Substitutions in a minibinder against an HTH iclR-type domain-containing protein

The binder covers a largely helical surface of its target, an HTH iclR-type domain-containing protein, where aliphatic and aromatic side chains lie among polar and charged ones. All structures and binding outcomes here are computed, not measured.

Target sequence: MAEKKYNSSSQERGYRVLLLLAGHEFDGLAPGQLAEALKTNPSNITRDLRVLQEVGLAEPLPTDQRRWRLGPKLIQVATQFQQSLTEIKRRADEVQQRYTRTPS

Starting binder, 93 residues: SDEEKFEEIIAKLAIALLNISDPEEKRKEVEPLLEEFAKLVGFESFAEEALEFLEKKGLFSGSLSEKQQRRHPIFLAILEIIFQDEQAKKASS

Structure prediction before any mutation:
């Protein structure tokens, strides 16, 4: 049946938690908000968050420990991608300028 | 190899998200890449969910705010995490 789309529904739910937390670095999300968005119960979400916390991918918000945000390991990886995206754009601009640059 | 495929998908996604200004063309480029990623990691519903995320966060828009631009590397980081987790599962089996 269509209801069995995944090999591991709890692990895939953890990935969905990461997607939902993205963009909430300052305000965070409560487990109830995550549970509602993923159509599951809060105890499943709390379990997912604790697993993510153990590996550095999620953490409680410092100013409100009942809310959660992306953890330092995820932010570290994102910073590496931001540097890579900047370099890709710089190299593309550099190649463009070499073709149009006129010696003076 | 799975690593080479992942690196190619990520590079193409990064370029599409950064360089395509027309929202419909950006979506047309991104959608098949997310489907390839979903097959690569064995998480077939991921492509639809990732597209919904990108759309709701306004990341298909050609004119992105500074806040929205910071979400591209976060999204790519989430894909990296998923890929590494699934590779670790295969290596431990």
């Amino acid at each position: 049946m269509a209801e069995k789309k995944y090999n591991s529904s709890s692990q895939e739910r953890g990935y969905r938690v990461l997607l939902l937390l993205a963009g909430h670095e300052f305000d965070g999300l409560a487990p109830g908000q995550l549970a509602e968005a993923l159509k599951t119960n809060p105890s499943n979400i709390t379990r997912d968050l604790r697993v993510l916390q153990e590996v550095g991918l999620a953490e409680p918000l410092p100013t409100d420990q009942r809310r959660w945000r992306l953890g330092p390991k995820l932010i570290q990886v994102a910073t590496q991608f931001q540097q890579s995206l900047t370099e890709i754009k710089r190299r593309a601009d550099e190649v463009q300028q070499r073709y149009t640059r006129t010696p003076s | 190899s799975d690593e080479e495929k992942f690196e190619e998908i990520i590079a193409k996604l990064a370029i599409a998200l950064l360089n395509i200004s027309d929202p419909e063309e950006k979506r047309k480029e991104v959608e098949p890449l997310l489907e390839e990623f979903a097959k690569l990691v064995g998480f077939e519903s991921f492509a639809e969910e990732a597209l919904e995320f990108l759309e709701k966060k306004g990341l298909f828009s050609g004119s992105l705010s500074e806040k929205q631009q910071r979400r591209h590397p976060i999204f790519l980081a989430i894909l990296e995490i998923i890929f590494q987790d699934e590779q670790a599962k295969k290596a431990s089996s």

Each design is made from the best binder so far, called the reference, and compared with it.

Design 1. F75R replaces a phenylalanine in binder helix 4 that rests against target Leu19. The substitution is expected to lower affinity sharply. No reliable complex is predicted, plausibly because a charged side chain is a poor partner for leucine.

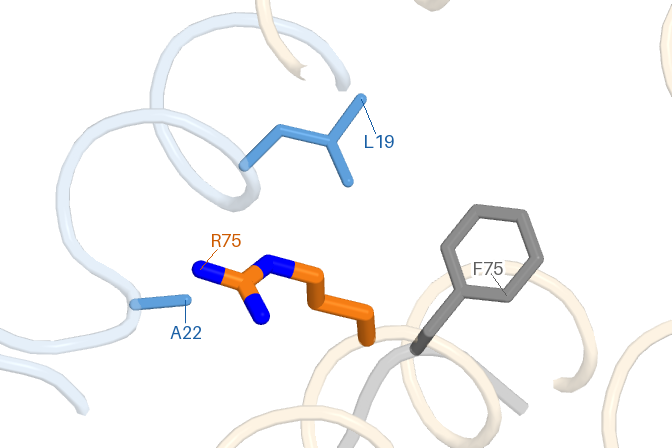
F75R near target Leu19 and Ala22, with the old side chain gray, the new one orange and target residues blue. Throughout, dashed lines are the polar contacts of just the one model drawn; the discussion ignores those that don't recur across predictions.

Design 2. F53N+A77T changes binder Phe53, which touches target Leu19 and Ala22, and binder Ala77, which touches target Leu74, Val77 and Ala78. The result is a looser predicted binder than the reference. Thr77 keeps the same partners, while Asn53 hydrogen-bonds to the target Leu19 backbone. Lost aromatic packing or crowding by threonine could be responsible.

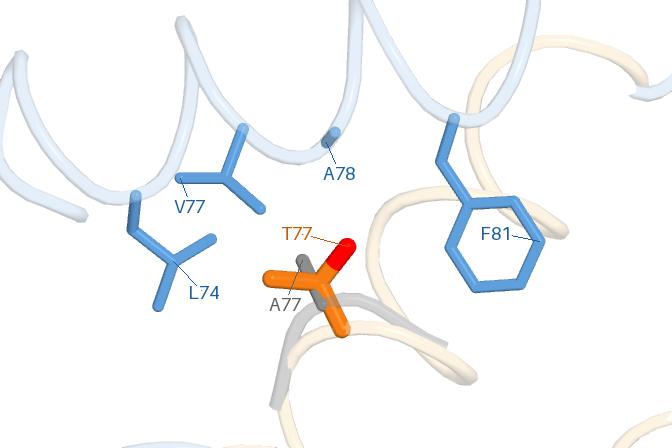
A77T with target Leu74, Val77, Ala78 and Phe81.

Design 3. I82R alters a helix 4 isoleucine lying against target Tyr15. In this variant, the binder's predicted hold is much weaker. Its placement becomes uncertain, suggesting that the tyrosine ring favors a nonpolar neighbor here.

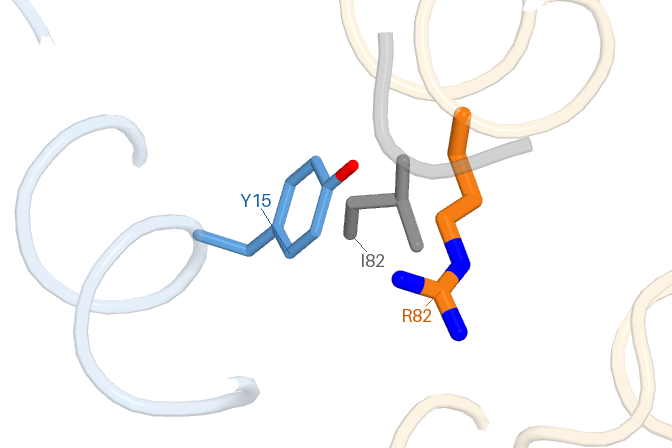
I82R with target Tyr15.

Design 4. L76R+E86K changes binder Leu76, which contacts target Phe81 and Leu85, and binder Glu86, which hydrogen-bonds to target Tyr15. Against the reference, the variant loses heavily on predicted affinity. No dependable arrangement emerges. Either the charge introduced into a nonpolar contact or the loss of a hydrogen-bond acceptor may contribute.

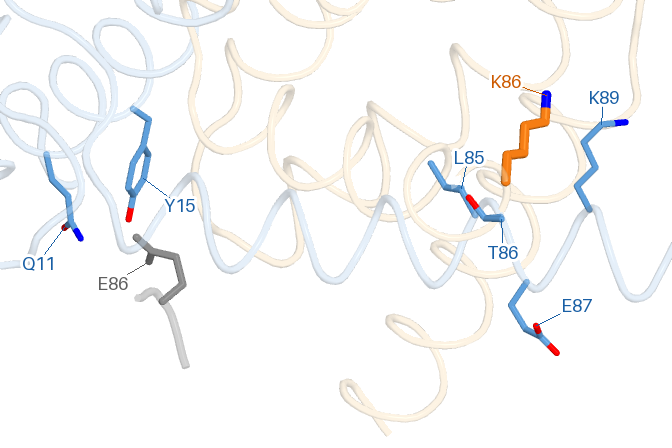
E86K overlaid on the reference pose, with target Gln11, Tyr15 and Leu85 among the residues drawn.

Design 5. K67R+I78V alters binder Lys67, which has no steady target contact, and Ile78, which meets target Leu18 and Leu19. The pair appears to impair modelled binding severely. The complex is poorly defined. Valine may leave a gap beside the leucines, but its effect cannot be separated from that of K67R.

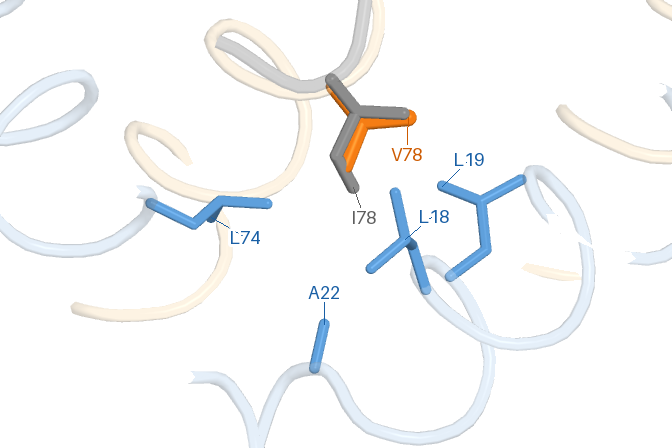
I78V with target Leu18, Leu19, Ala22 and Leu74.

Design 6. F43N+R71A replaces a loop phenylalanine lying against target Glu12, Tyr15 and Arg16, and a helix 4 arginine that hydrogen-bonds to the target Gly23 backbone. According to the structural model, the pair greatly decreases binding. New contacts cannot be assigned. Losing the broad aromatic contact is a plausible cause, though neither substitution is tested alone.

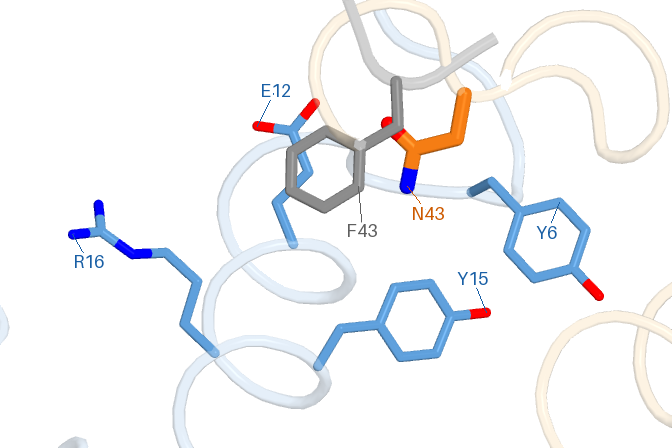
F43N with target Tyr6, Glu12, Tyr15 and Arg16.

Design 7. E49R reverses the charge of a helix 3 glutamate that forms a salt bridge with target Arg16. It is expected to lower affinity greatly. The binder has no well-defined position, probably because an attractive pair gives way to two positive charges.

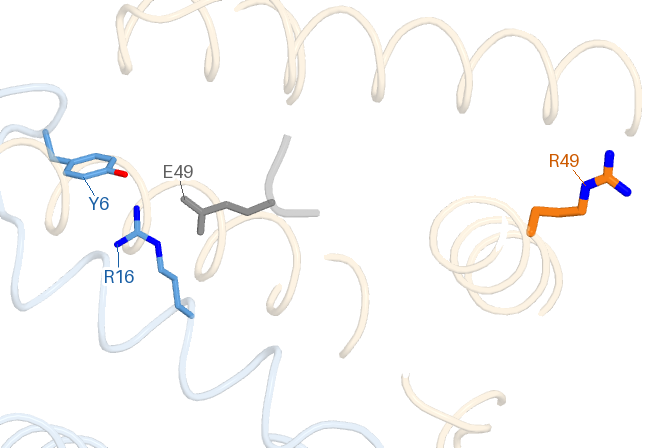
E49R overlaid on the reference pose, with target Tyr6 and Arg16.

Design 8. I10V+F75M changes binder Ile10 in helix 1, which touches target Phe81, and binder Phe75, beside target Leu19. The resulting binder is predicted to be far looser than the reference. No trustworthy complex results. Both replacements are nonpolar, so size or shape may matter at one or both sites.

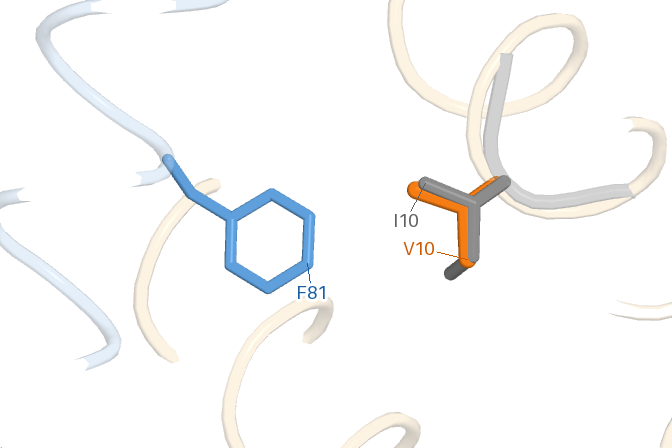
I10V overlaid on the reference pose, with target Phe81.

Design 9. K89H replaces a lysine late in binder helix 4 that touches and hydrogen-bonds to target Gln11. The binder's predicted hold is essentially unchanged, and the substitution is not kept. His89 retains the hydrogen bond and binder Asp85 adds another to Gln11, which may offset the lost packing.

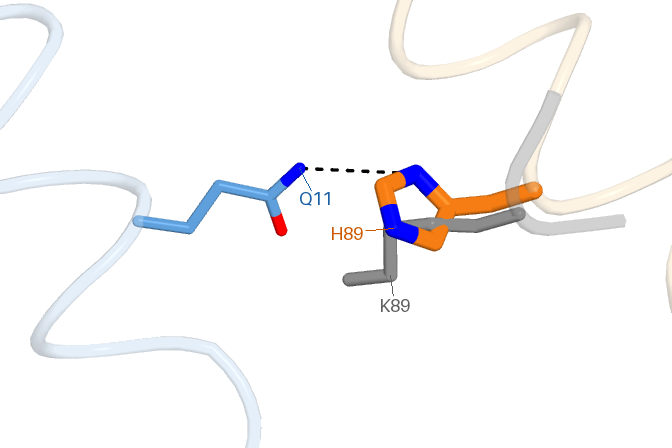
K89H with target Gln11.

Design 10. K67F puts an aromatic ring at a helix 4 position with no persistent target partner. The variant loses to the reference on predicted affinity by a wide margin. Its binding geometry is uncertain, and the contacts do not explain the loss.

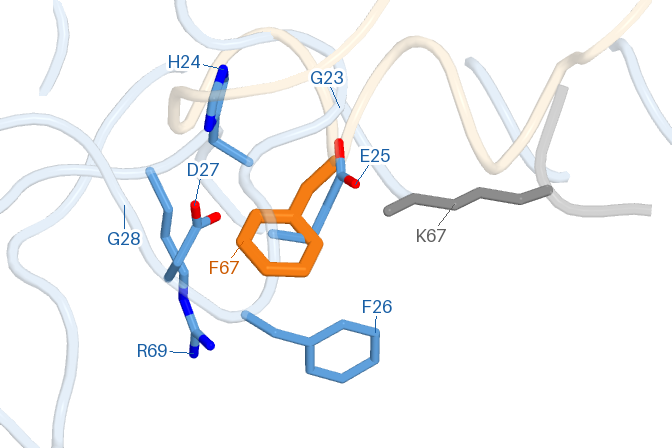
K67F overlaid on the reference pose, with target Gly23 through Gly28 and Arg69.

Design 11. F43Y+F75V changes binder Phe43, against target Glu12, Tyr15 and Arg16, and binder Phe75, against target Leu19. Together they appear to impair computed binding severely. The binder cannot be placed reliably. The added hydroxyl may fit poorly, or valine may fall short of the leucine.

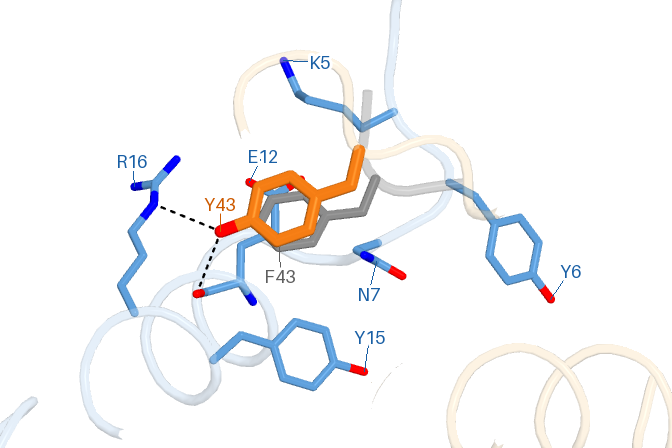
F43Y with target Lys5, Tyr6, Asn7, Glu12, Tyr15 and Arg16.

Design 12. I10P+E80T alters two binder residues that touch target Phe81, with Glu80 also meeting target Val77. In the structural model, the pair decreases binding substantially. No clear interface remains. Proline may disrupt helix 1, although a contribution from threonine cannot be excluded.

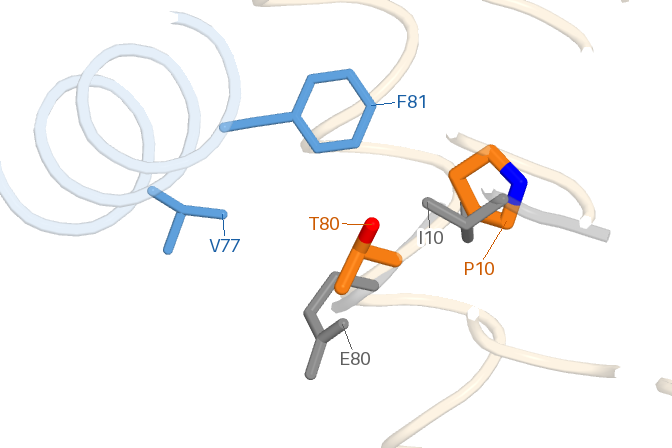
I10P+E80T with target Val77 and Phe81.

Design 13. E49Y exchanges the glutamate paired with target Arg16 for tyrosine. This is expected to lower affinity sharply. The complex is again unresolved. Since neutral and positive replacements both fare badly, the negative charge probably matters.

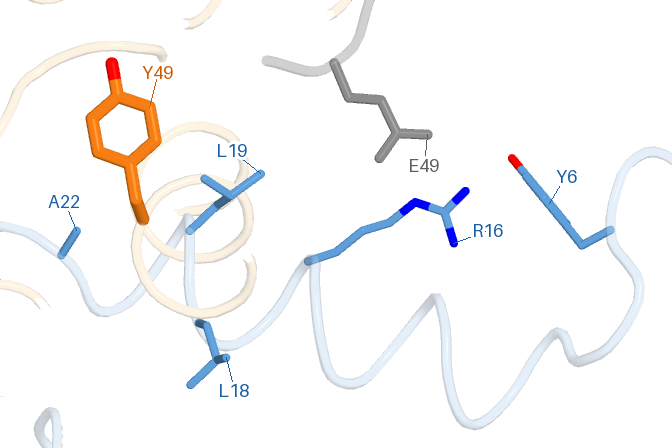
E49Y overlaid on the reference pose, with target Tyr6, Arg16, Leu18, Leu19 and Ala22.

Design 14. K89Q replaces the binder lysine that hydrogen-bonds to target Gln11. The result is a far looser predicted binder than the reference. Its contacts cannot be read with confidence. Glutamine can also hydrogen-bond, and histidine is tolerated here, so the loss has no evident explanation.

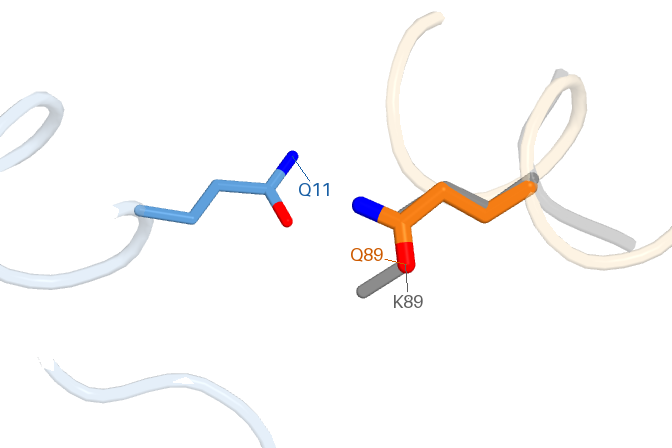
K89Q overlaid on the reference pose, with target Gln11.

Design 15. Q69E+P73A changes two helix 4 residues: Gln69, without a steady partner, and Pro73, against target Ala78, Phe81, Gln82 and Leu85. The binder's predicted hold is much stronger, and this variant replaces the starting binder as the reference. Glu69 forms a salt bridge with target Lys89, while Ala73 still meets target Phe81 and Gln82. The new charge pair, a more regular helix without proline, or both may account for the gain.

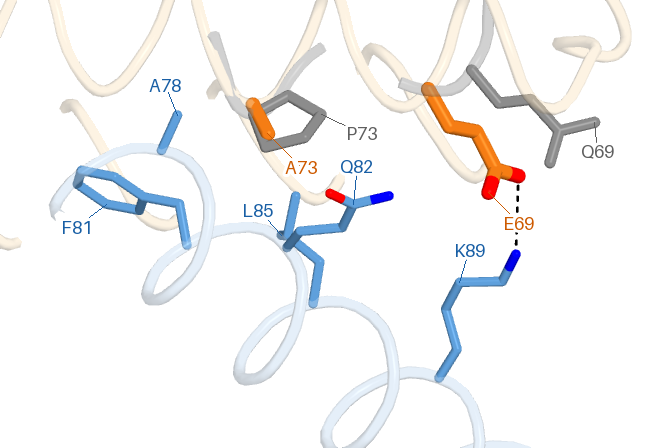
Q69E+P73A with target Ala78, Phe81, Gln82, Leu85 and Lys89.

Design 16. R71M replaces an arginine that only grazes target Gly23 in the new reference. The variant wins on predicted affinity and is carried forward. Met71 settles against target Ala22, while binder Ile74, Phe75 and Ile78 lose contact with target Ala22, Leu19 and Leu74, respectively. An uncharged, flexible side chain may suit this small nonpolar patch better.

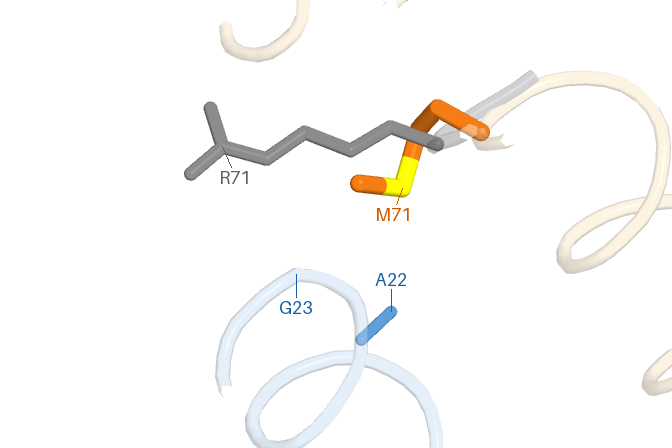
R71M with target Ala22 and Gly23.

Design 17. H72L changes a helix 4 histidine that lies against target Leu85 in the reference. It appears to improve modelled binding and is retained. Leu72 has the same partner, and binder Phe75 regains target Leu19. Leucine probably matches this hydrophobic surface better than the polar imidazole does.

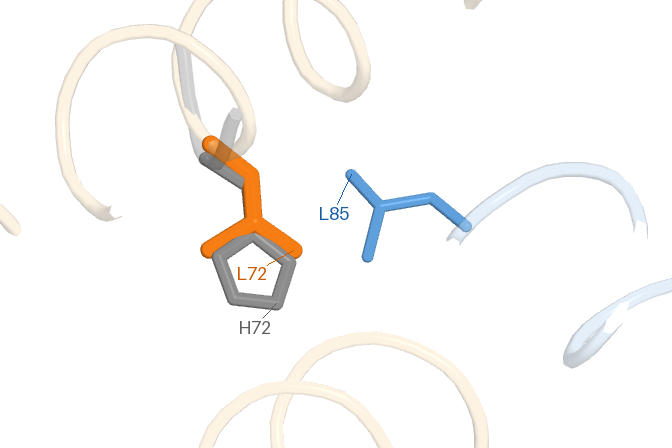
H72L with target Leu85.

Design 18. D85E lengthens a binder aspartate that touches and hydrogen-bonds to target Tyr15. According to the structural model, binding is about the same, and the reference stands. Glu85 keeps the packing while binder Glu86 takes over the hydrogen bond, which may balance the change.

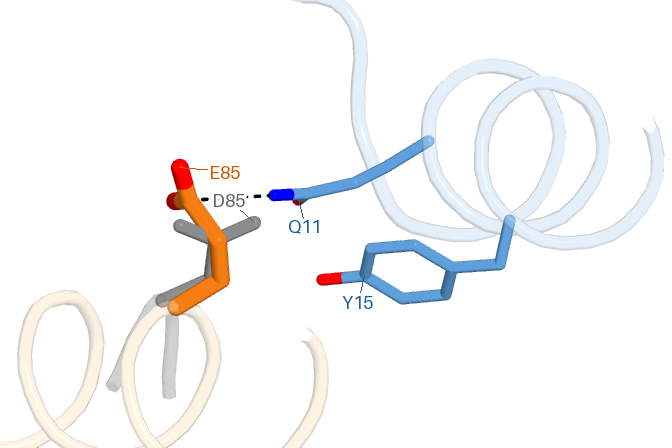
D85E with target Gln11 and Tyr15.

Design 19. E80K reverses the charge of a binder glutamate lying against target Val77 and Phe81. It is expected to leave affinity roughly intact and is not adopted. Lys80 keeps only the Phe81 contact. The aliphatic part of the side chain probably matters more here than its charge.

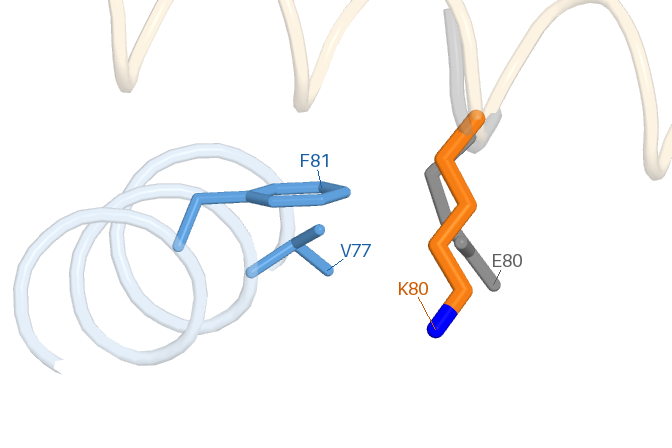
E80K with target Val77 and Phe81.

The best binder overall is design 17, which carries Q69E+R71M+L72's parent substitution H72L+P73A, all in helix 4. Its interface is modelled with confidence, and it is predicted to bind far better than the starting binder.

Final binder: SDEEKFEEIIAKLAIALLNISDPEEKRKEVEPLLEEFAKLVGFESFAEEALEFLEKKGLFSGSLSEKQERMLAIFLAILEIIFQDEQAKKASS

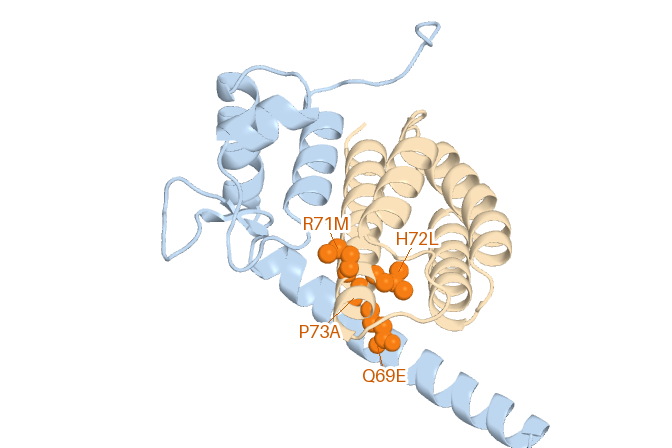
The final complex, with the target pale blue, the binder pale orange and side chains that differ from the start as orange spheres.

The predictions favor a binder whose helix 4 presents a nonpolar face: Phe75 and Ile78 toward target Leu19, Ile82 toward target Tyr15, Leu76 toward target Phe81, and a small Ala77 toward target Leu74, Val77 and Ala78. Binder Met71 and Leu72 extend this face to target Ala22 and Leu85, and binder Ile10, Phe43 and Phe53 flank it. Support for positions 10, 43, 53, 76, 77 and 78 comes only from contacts and paired substitutions.

Around that face, the predictions favor an acidic residue at binder position 49 opposite target Arg16, and binder Glu69, opposite target Lys89, in combination with binder Ala73. They tolerate lysine at binder position 80, glutamate at 85 and histidine at 89. They disfavor arginine at the nonpolar positions 75 and 82, loss of the negative charge at 49 and, for reasons the contacts do not reveal, phenylalanine at 67 or glutamine at 89.